# Substitution variants of a nanobody against a RelE/ParE family toxin

The target is a type II toxin-antitoxin system RelE/ParE family toxin from Pseudomonadota.

Target sequence: MKPLVRHERADRDVLEAIEYYLQNAPEVTLAFIDSLEQTYHNIQRRPGAGSPRYAHELNLPGLRFWRCKRFPYMVFYVETTDQINIWRVLHGSRDIPAWLVDEA

Starting nanobody (VHH), numbered sequentially along the chain: QGQLVESGGGLVQPGGSLRLSCADAGDTSGVIFTAWYRQAPGKERELVAVINKGGGINYADFVKGRFTISRDNAKSTLYLQMNSLKPEDTAMYYCARFDLSTSNLLKSYWGQGTRVTVSA

Predicted complex (target, then binder):
Amino acid sequence: MKPLVRHERADRDVLEAIEYYLQNAPEVTLAFIDSLEQTYHNIQRRPGAGSPRYAHELNLPGLRFWRCKRFPYMVFYVETTDQINIWRVLHGSRDIPAWLVDEA
Amino acid sequence: QGQLVESGGGLVQPGGSLRLSCADAGDTSGVIFTAWYRQAPGKERELVAVINKGGGINYADFVKGRFTISRDNAKSTLYLQMNSLKPEDTAMYYCARFDLSTSNLLKSYWGQGTRVTVSA
Repeated sequence: MKPLVRHERADRDVLEAIEYYLQNAPEVTLAFIDSLEQTYHNIQRRPGAGSPRYAHELNLPGLRFWRCKRFPYMVFYVETTDQINIWRVLHGSRDIPAWLVDEA
Repeated sequence: QGQLVESGGGLVQPGGSLRLSCADAGDTSGVIFTAWYRQAPGKERELVAVINKGGGINYADFVKGRFTISRDNAKSTLYLQMNSLKPEDTAMYYCARFDLSTSNLLKSYWGQGTRVTVSA
């Protein structure tokens, strides 16, 4: 399995999601964390199985996402020869194209 | 070694107070947040209070101003001041630290817990 490498922005996305659940539904926060970790594991194990839905629209060949179980978050990633890069972790209600092209 | 040690639990009457402490001697460079959780028998573990990396604090709704989380960074100690205790606060209380790591995407460290019993 290739190593997962997380972008700093993906880590910030995760922190924001965790803080959202701690504030609004603290009883599910641990389940969200577990779901996210399982999603990263699934991506690492089967990077080709994620959805390429936005790759063509954004002209980003190789962009895929995997949806977290039970939670409305999507993990966006790109596989290279040596590693899998986690780019963003976004709530499904976001304007995904706008949020993905917003580079810091 | 990434070990957390809780103390301060005990038996107390309704309306009483306890102060829980959590000593955390581990490396905190990757910390996202530290928190108190509790678990009553037969129930799921639930968040009580949390301090994030930047110092922001959140409480579960059932706390309603009765508990105060704080952190002493010089002593590497997390505290939970519990006032106006009720029988429904009876549980095992755990402190936890959550870190990001390159090999485990989110790594949690938990103490052994300290028991709080509130009974008439």

All structures and effects on binding described here come from computed models of the complex, not from measurements.

## Phe33Val/Leu106Tyr

This variant shrinks Phe33 in CDR1 to valine and enlarges Leu106 in CDR3 to tyrosine. Their original contacts are unknown because the starting nanobody cannot be placed reliably on the target. The pair is predicted to impair binding. The variant's placement is also uncertain, and the start remains the running best.

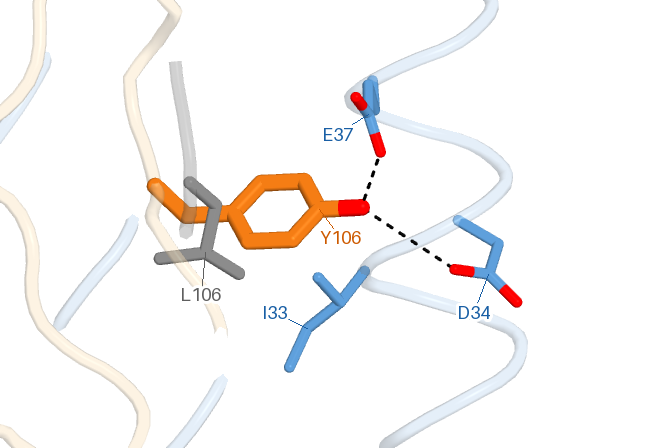
Leu106Tyr with target Ile33, Asp34 and Glu37, showing the old side chain in gray, the new one in orange and target residues in blue. Each close-up shows one of several predicted models, with close polar atoms joined by dashes; a bond that most other predictions lack is treated as absent in the text.

## Phe33Glu/Asn52Tyr

Binder Phe33 becomes glutamate and Asn52, in CDR2, becomes tyrosine; neither has known partners. Relative to the start, the substitutions are predicted to be deleterious. No dependable binding mode emerges to explain why.

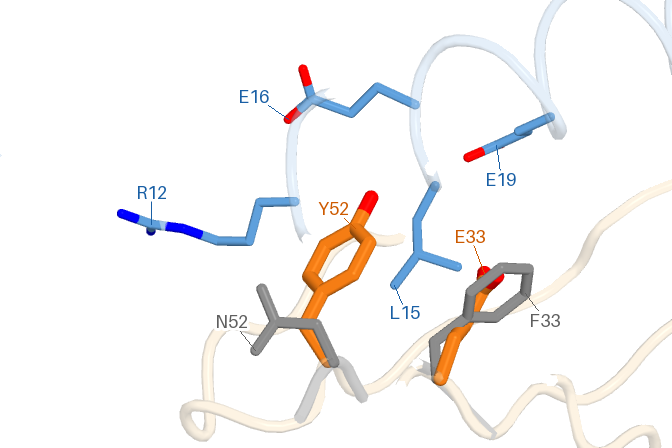
Asn52Tyr and Phe33Glu with target Arg12, Leu15, Glu16 and Glu19, the old binder overlaid on the new pose.

## Ile32His/Phe98Met/Leu100Gln

Hydrophobic Ile32 in CDR1 and Phe98 and Leu100 in CDR3, all without assignable contacts, become histidine, methionine and glutamine. This more polar combination is predicted to be harmful. The complex remains too uncertain to interpret.

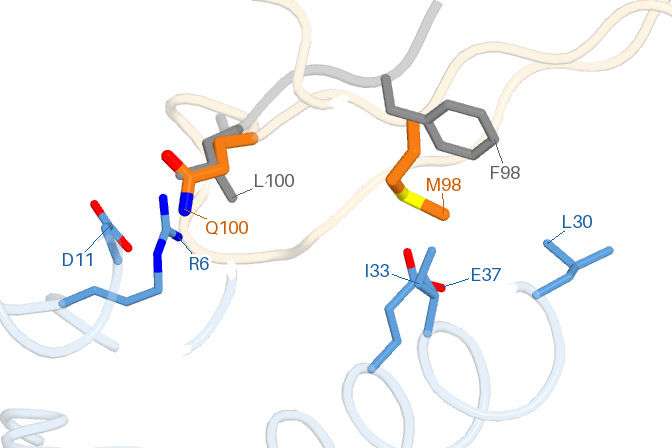
Leu100Gln and Phe98Met with target Arg6, Asp11, Leu30, Ile33 and Glu37.

## Gly30Asn/Val50Arg

Asparagine replaces Gly30 in CDR1 and arginine replaces Val50 in CDR2, again with the original contacts unknown. The variant is predicted to impair binding, and its poorly defined pose offers no structural reason.

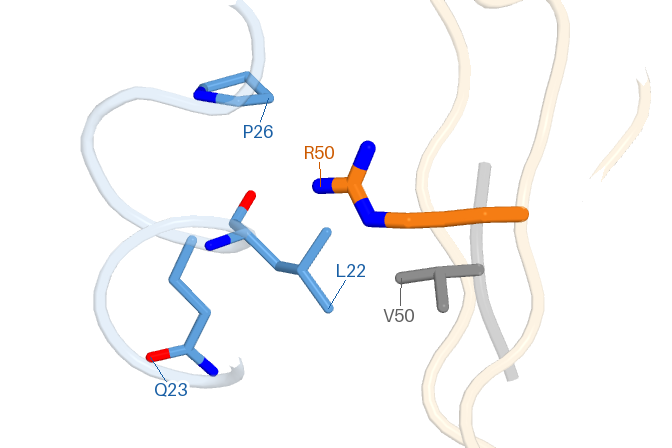
Val50Arg with target Leu22, Gln23 and Pro26.

## Ile32Gln/Phe33Lys/Phe98Tyr

In the same unplaced starting design, Ile32 becomes glutamine, Phe33 becomes lysine and Phe98 gains a hydroxyl. The predicted effect is deleterious. No new contacts can be trusted, and the start is kept.

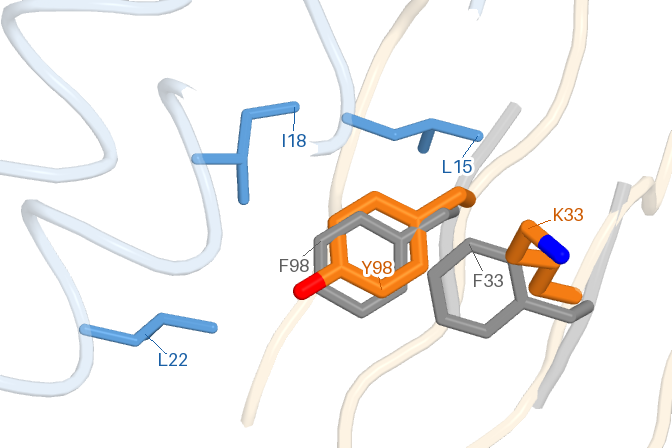
Phe33Lys and Phe98Tyr with target Leu15, Ile18 and Leu22, the old binder overlaid on the new pose.

## Gly54Lys/Ser101Gly

Gly54 in CDR2 gains a lysine side chain, while Ser101 in CDR3 is reduced to glycine. Neither has defined contacts beforehand. Together they are predicted to improve binding greatly, and the variant becomes the running best.

The nanobody now adopts a credible pose, in which the Gly101 backbone hydrogen-bonds to target Arg6 and Lys54 has no consistent partner. Glycine's conformational freedom may help CDR3 settle against the target, although the substitutions are not tested separately.

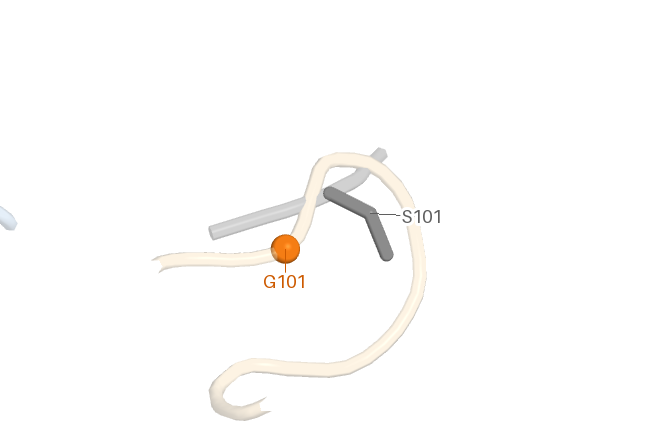
Ser101Gly, with no target residue near enough to be drawn.

## Phe33Val/Phe98His

Valine replaces binder Phe33, which lies against target Ile18, Leu22, Thr29 and Ile33, and histidine replaces Phe98, which rests on target Leu30. The variant is predicted to be strongly deleterious. The pose becomes unreliable, suggesting that this largely hydrophobic helical surface needs one or both phenyl rings.

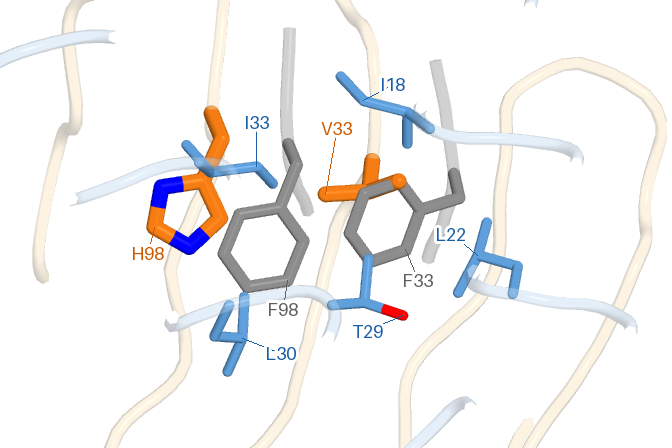
Phe33Val and Phe98His with target Ile18, Leu22, Thr29, Leu30 and Ile33.

## Ser103Thr/Asn104Arg

In CDR3, Ser103, which grazes target Arg6, becomes threonine, and Asn104, whose backbone hydrogen-bonds to that arginine, becomes arginine. The pair is predicted to be beneficial and is carried forward.

Thr103 remains marginal, while Arg104 packs against target Glu37, where its positive charge may be favorable. Elsewhere, binder Asp61 no longer sits near the like-charged target Glu27, and binder Phe33 loses contact with target Ile33. Better charge complementarity is a plausible reason for the gain.

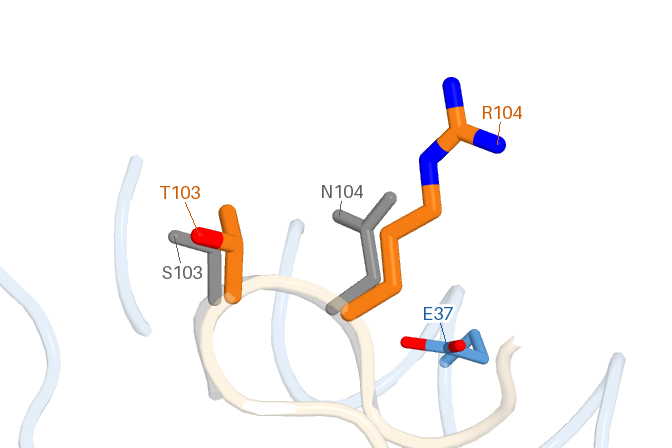
Asn104Arg and Ser103Thr with target Glu37.

## Phe98Tyr/Leu100Phe/Gly101Ser

Binder Phe98, Leu100 and Gly101, which contact target Leu30, Asp11 and Arg6 respectively, become tyrosine, phenylalanine and serine. These substitutions are predicted to impair binding.

The old contacts persist, Tyr98 also reaches target Ile33, and Phe100 adds target Val14 and Leu15. Binder Trp110 meets target Leu30, and Phe33 trades target Thr29 for Ile33. However, hydrogen bonds from Asn52 to target Glu19 and from the Thr102 backbone to target Arg6 disappear, which may outweigh the extra packing.

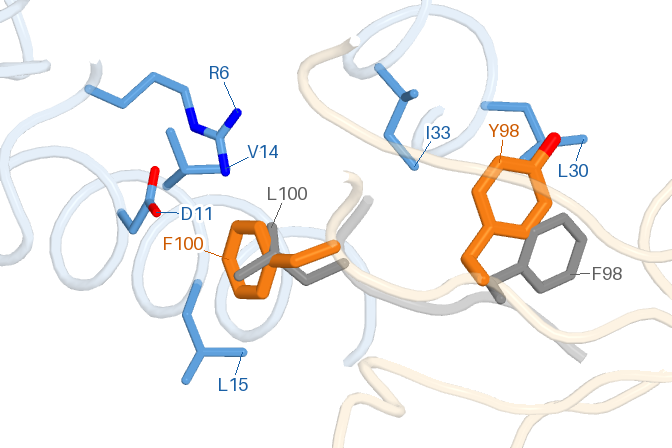
Leu100Phe and Phe98Tyr with target Arg6, Asp11, Val14, Leu15, Leu30 and Ile33.

## Phe33Ser/Phe98Gly/Gly101Ala

Serine and glycine replace binder Phe33 and Phe98, which between them cover target Ile18, Leu22, Thr29 and Leu30. Alanine replaces Gly101, a partner of target Arg6. The combination is predicted to be very harmful.

The nanobody shifts: Ser33 hydrogen-bonds to target Glu19 and touches Leu22, Gly98 only skims the surface, and Ala101 has no stable contact. Binder Asn52 and Asn58 lose hydrogen bonds, and Ile32 leaves target Ile18. The phenyl rings probably help hold the original orientation.

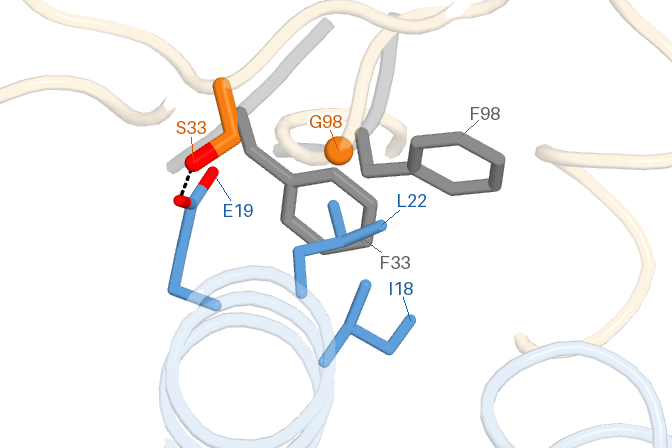
Phe33Ser and Phe98Gly with target Ile18, Glu19 and Leu22, the old binder overlaid on the new pose.

## Val50Arg/Leu100Phe/Gly101Ser

Binder Val50, which sits against target Leu22, becomes arginine, while Leu100 and Gly101, at target Asp11 and Arg6, become phenylalanine and serine. Binding is predicted to be severely impaired. The variant cannot be placed with confidence, but a long, charged side chain may fit poorly beside the target leucine.

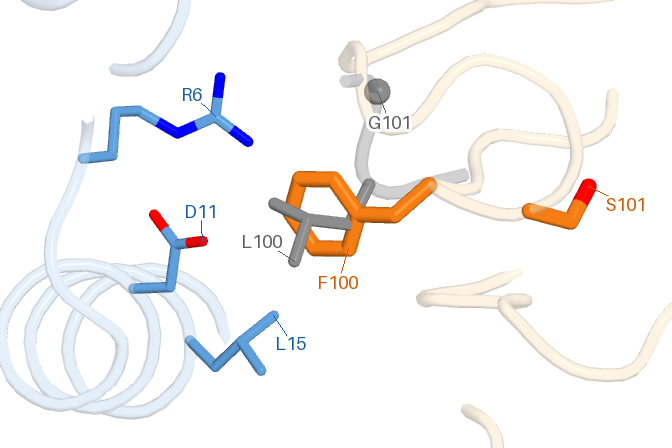
Leu100Phe and Gly101Ser with target Arg6, Asp11 and Leu15, the variant overlaid on the earlier design's pose.

## Ile32Lys/Tyr59Trp/Leu105Arg

Lysine replaces binder Ile32, which contacts target Leu15 and Ile18, and tryptophan replaces CDR2 Tyr59, which brushes target Pro26. Arginine replaces CDR3 Leu105, which nestles among target Arg6, Val14, Leu36, Glu37 and Tyr40. The predicted effect is strongly deleterious. No reliable pose remains, possibly because charges now occupy sites suited to nonpolar side chains.

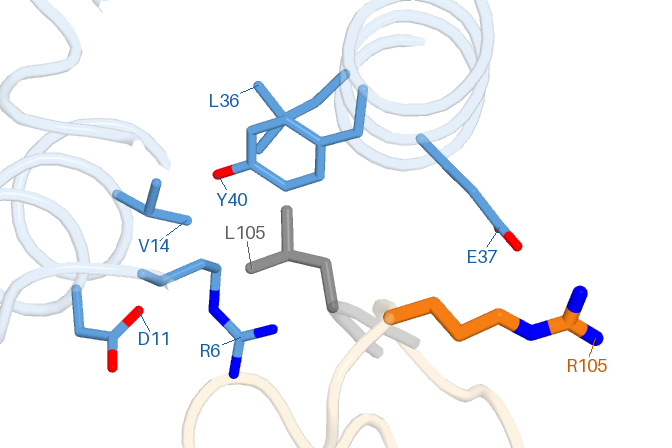
Leu105Arg with target Arg6, Asp11, Val14, Leu36, Glu37 and Tyr40.

## Phe98Trp/Gly101Trp/Arg104Gly

Binder Phe98 and Gly101, partners of target Leu30 and Arg6, both become tryptophan, and Arg104, beside target Glu37, becomes glycine. This variant is predicted to impair binding substantially.

Trp98 adds packing with target Ile33, and the Gly104 backbone bonds to target Arg6. Yet Trp101 scarcely touches that arginine, binder Thr102 and Asn58 lose hydrogen bonds, and Leu100 leaves target Asp11. The redistributed bulk may distort CDR3.

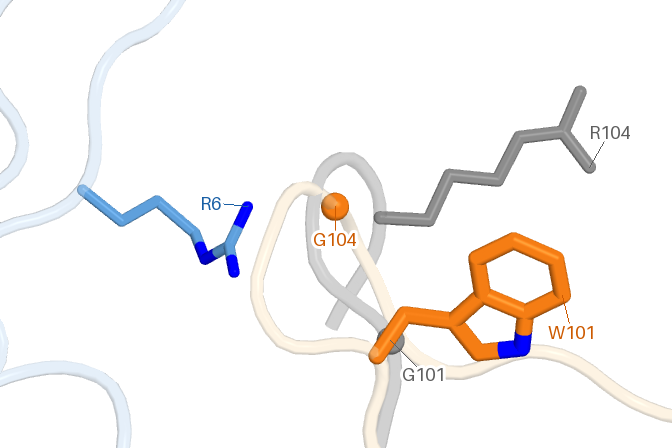
Arg104Gly and Gly101Trp with target Arg6, the old binder overlaid on the new pose.

## Leu100Asp/Gly101Glu

Binder Leu100, against target Asp11, becomes aspartate, and Gly101, bonded to target Arg6, becomes glutamate. The acidic pair is predicted to be highly harmful.

Glu101 keeps the backbone bond, but Asp100 has no lasting contact, perhaps because target Asp11 repels it. Binder Ile32 and Leu105 lose some packing, and binder Asp61 again approaches the like-charged target Glu27.

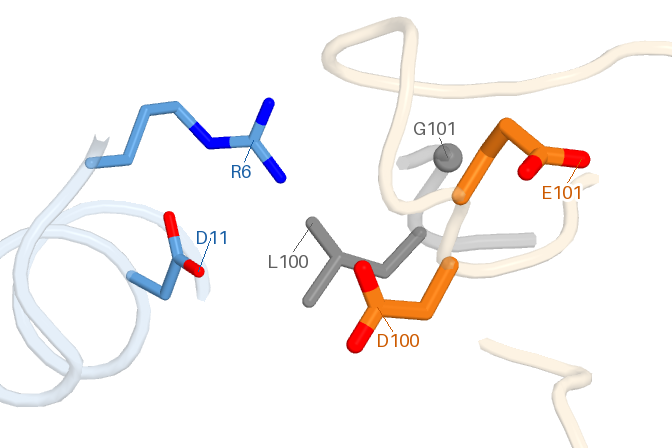
Gly101Glu and Leu100Asp with target Arg6 and Asp11.

## Val50Ile/Asn58Gln/Phe98Tyr

Isoleucine replaces binder Val50 at target Leu22, and tyrosine replaces Phe98 at target Leu30. Glutamine replaces CDR2 Asn58, which hydrogen-bonds to the target backbone at Leu22 and Gln23 and leans on Pro26. A large deleterious effect is predicted. The pose becomes uncertain, so contacts cannot identify the cause; one of these sites may leave little room for a longer side chain.

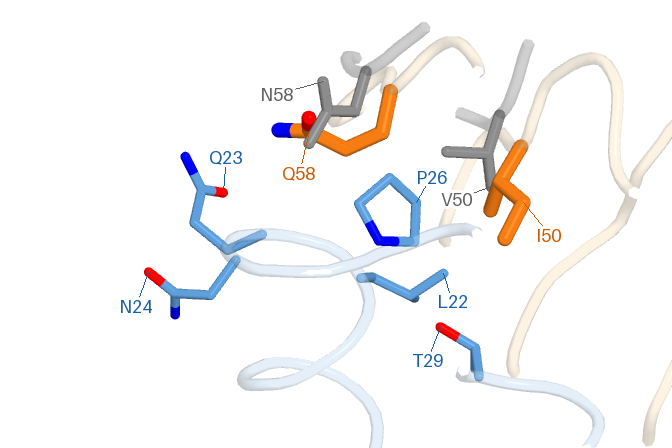
Asn58Gln and Val50Ile with target Leu22, Gln23, Asn24, Pro26 and Thr29.

## Asn52Ser/Gly56Thr/Leu100Phe

In CDR2, Asn52, hydrogen-bonded to target Glu19, becomes serine, and Gly56, which lacks a regular partner, becomes threonine. Binder Leu100, at target Asp11, becomes phenylalanine. The variant is predicted to improve binding and becomes the running best.

Ser52 preserves the hydrogen bond, while Thr56 bonds to target Glu19 and Gln23 and packs against Leu22 and Gln23. Phe100 extends to target Leu15, Lys54 now touches target Glu19, and Leu105 loses target Val14. Because Phe100 also appears in deleterious variants, the richer CDR2 network is an attractive explanation, though it is not isolated.

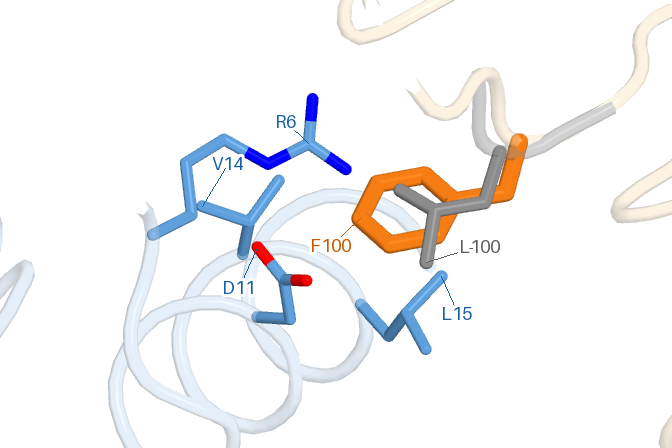
Leu100Phe with target Arg6, Asp11, Val14 and Leu15.

## Thr56Asp/Thr102Gly

Aspartate replaces binder Thr56, which bridges target Glu19 and Gln23, and glycine replaces CDR3 Thr102, now only lightly touching target Arg6. The pair is predicted to be markedly harmful.

Asp56 retains only a glancing contact with target Gln23, consistent with repulsion by target Glu19. The Gly102 backbone bonds to target Arg6, but that of Gly101 no longer does.

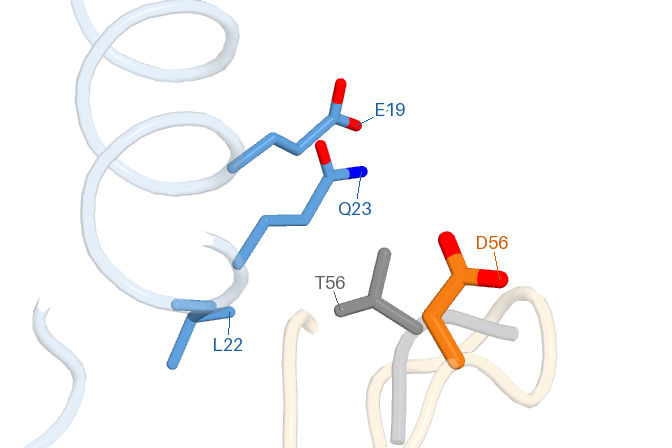
Thr56Asp with target Glu19, Leu22 and Gln23.

## Val50Arg/Thr56Asn

Binder Val50, against target Leu22, becomes arginine, and Thr56, engaging target Glu19, Leu22 and Gln23, becomes asparagine. These substitutions are predicted to impair binding greatly.

Arg50 still touches target Leu22 and bonds to the target backbone at Pro26. Asn56 keeps the hydrogen bond to target Glu19 but not to Gln23. Binder Ile32 loses target Leu15, and Phe33 loses target Ile18 and Leu22, suggesting that the new side chains are accommodated at the expense of CDR1 packing.

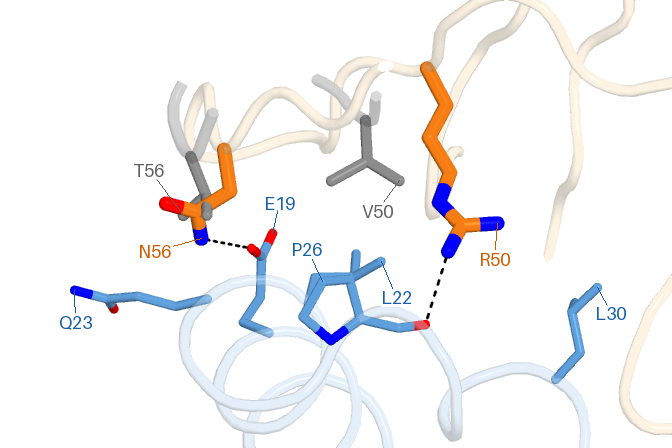
Thr56Asn and Val50Arg with target Glu19, Leu22, Gln23, Pro26 and Leu30.

## Final design

The best-ranked design carries Asn52Ser/Gly54Lys/Gly56Thr/Leu100Phe/Ser101Gly/Ser103Thr/Asn104Arg. It has a confidently modelled interface and is predicted to bind far better than the start.

Final sequence: QGQLVESGGGLVQPGGSLRLSCADAGDTSGVIFTAWYRQAPGKERELVAVISKKGTINYADFVKGRFTISRDNAKSTLYLQMNSLKPEDTAMYYCARFDFGTTRLLKSYWGQGTRVTVSA

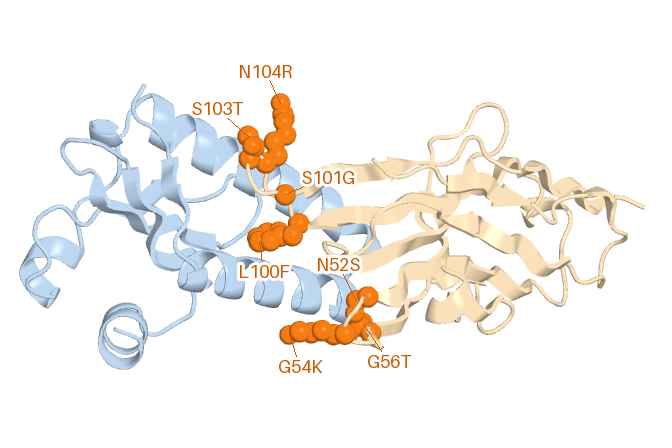
The final complex, with the target pale blue, the binder pale orange and side chains that differ from the start as orange spheres.

## What the target favors in a binder

The predictions favor hydrophobic side chains against the target's helices. Binder Ile32, Phe33 and Val50 cover target Leu15, Ile18, Leu22 and Thr29, while Phe98 and framework Tyr37 meet target Leu30. Binder Leu105 lies among target Arg6, Leu36, Glu37 and Tyr40, and Leu106 contacts target Ile33. Binder position 100 accommodates leucine or phenylalanine.

In CDR2, the models prefer short, neutral hydrogen-bonding residues: Ser52 and Thr56 at target Glu19, Thr56 also at target Gln23, and Asn58 along the target backbone. In CDR3 they favor glycine at 101. In the final model, the backbones of Gly101 and Arg104 bond to target Arg6, and those of Leu105 and Leu106 to target Glu37.

The predictions argue against removing the rings at binder positions 33 and 98, placing positive charge at 32, 50 or 105, placing acids at 56 or 100, or adding a side chain at 101. Every variant combines substitutions, so these position-level preferences are inferences. Across the series, added contacts tend not to improve predicted binding when established hydrogen bonds or CDR1 packing are broadly disrupted.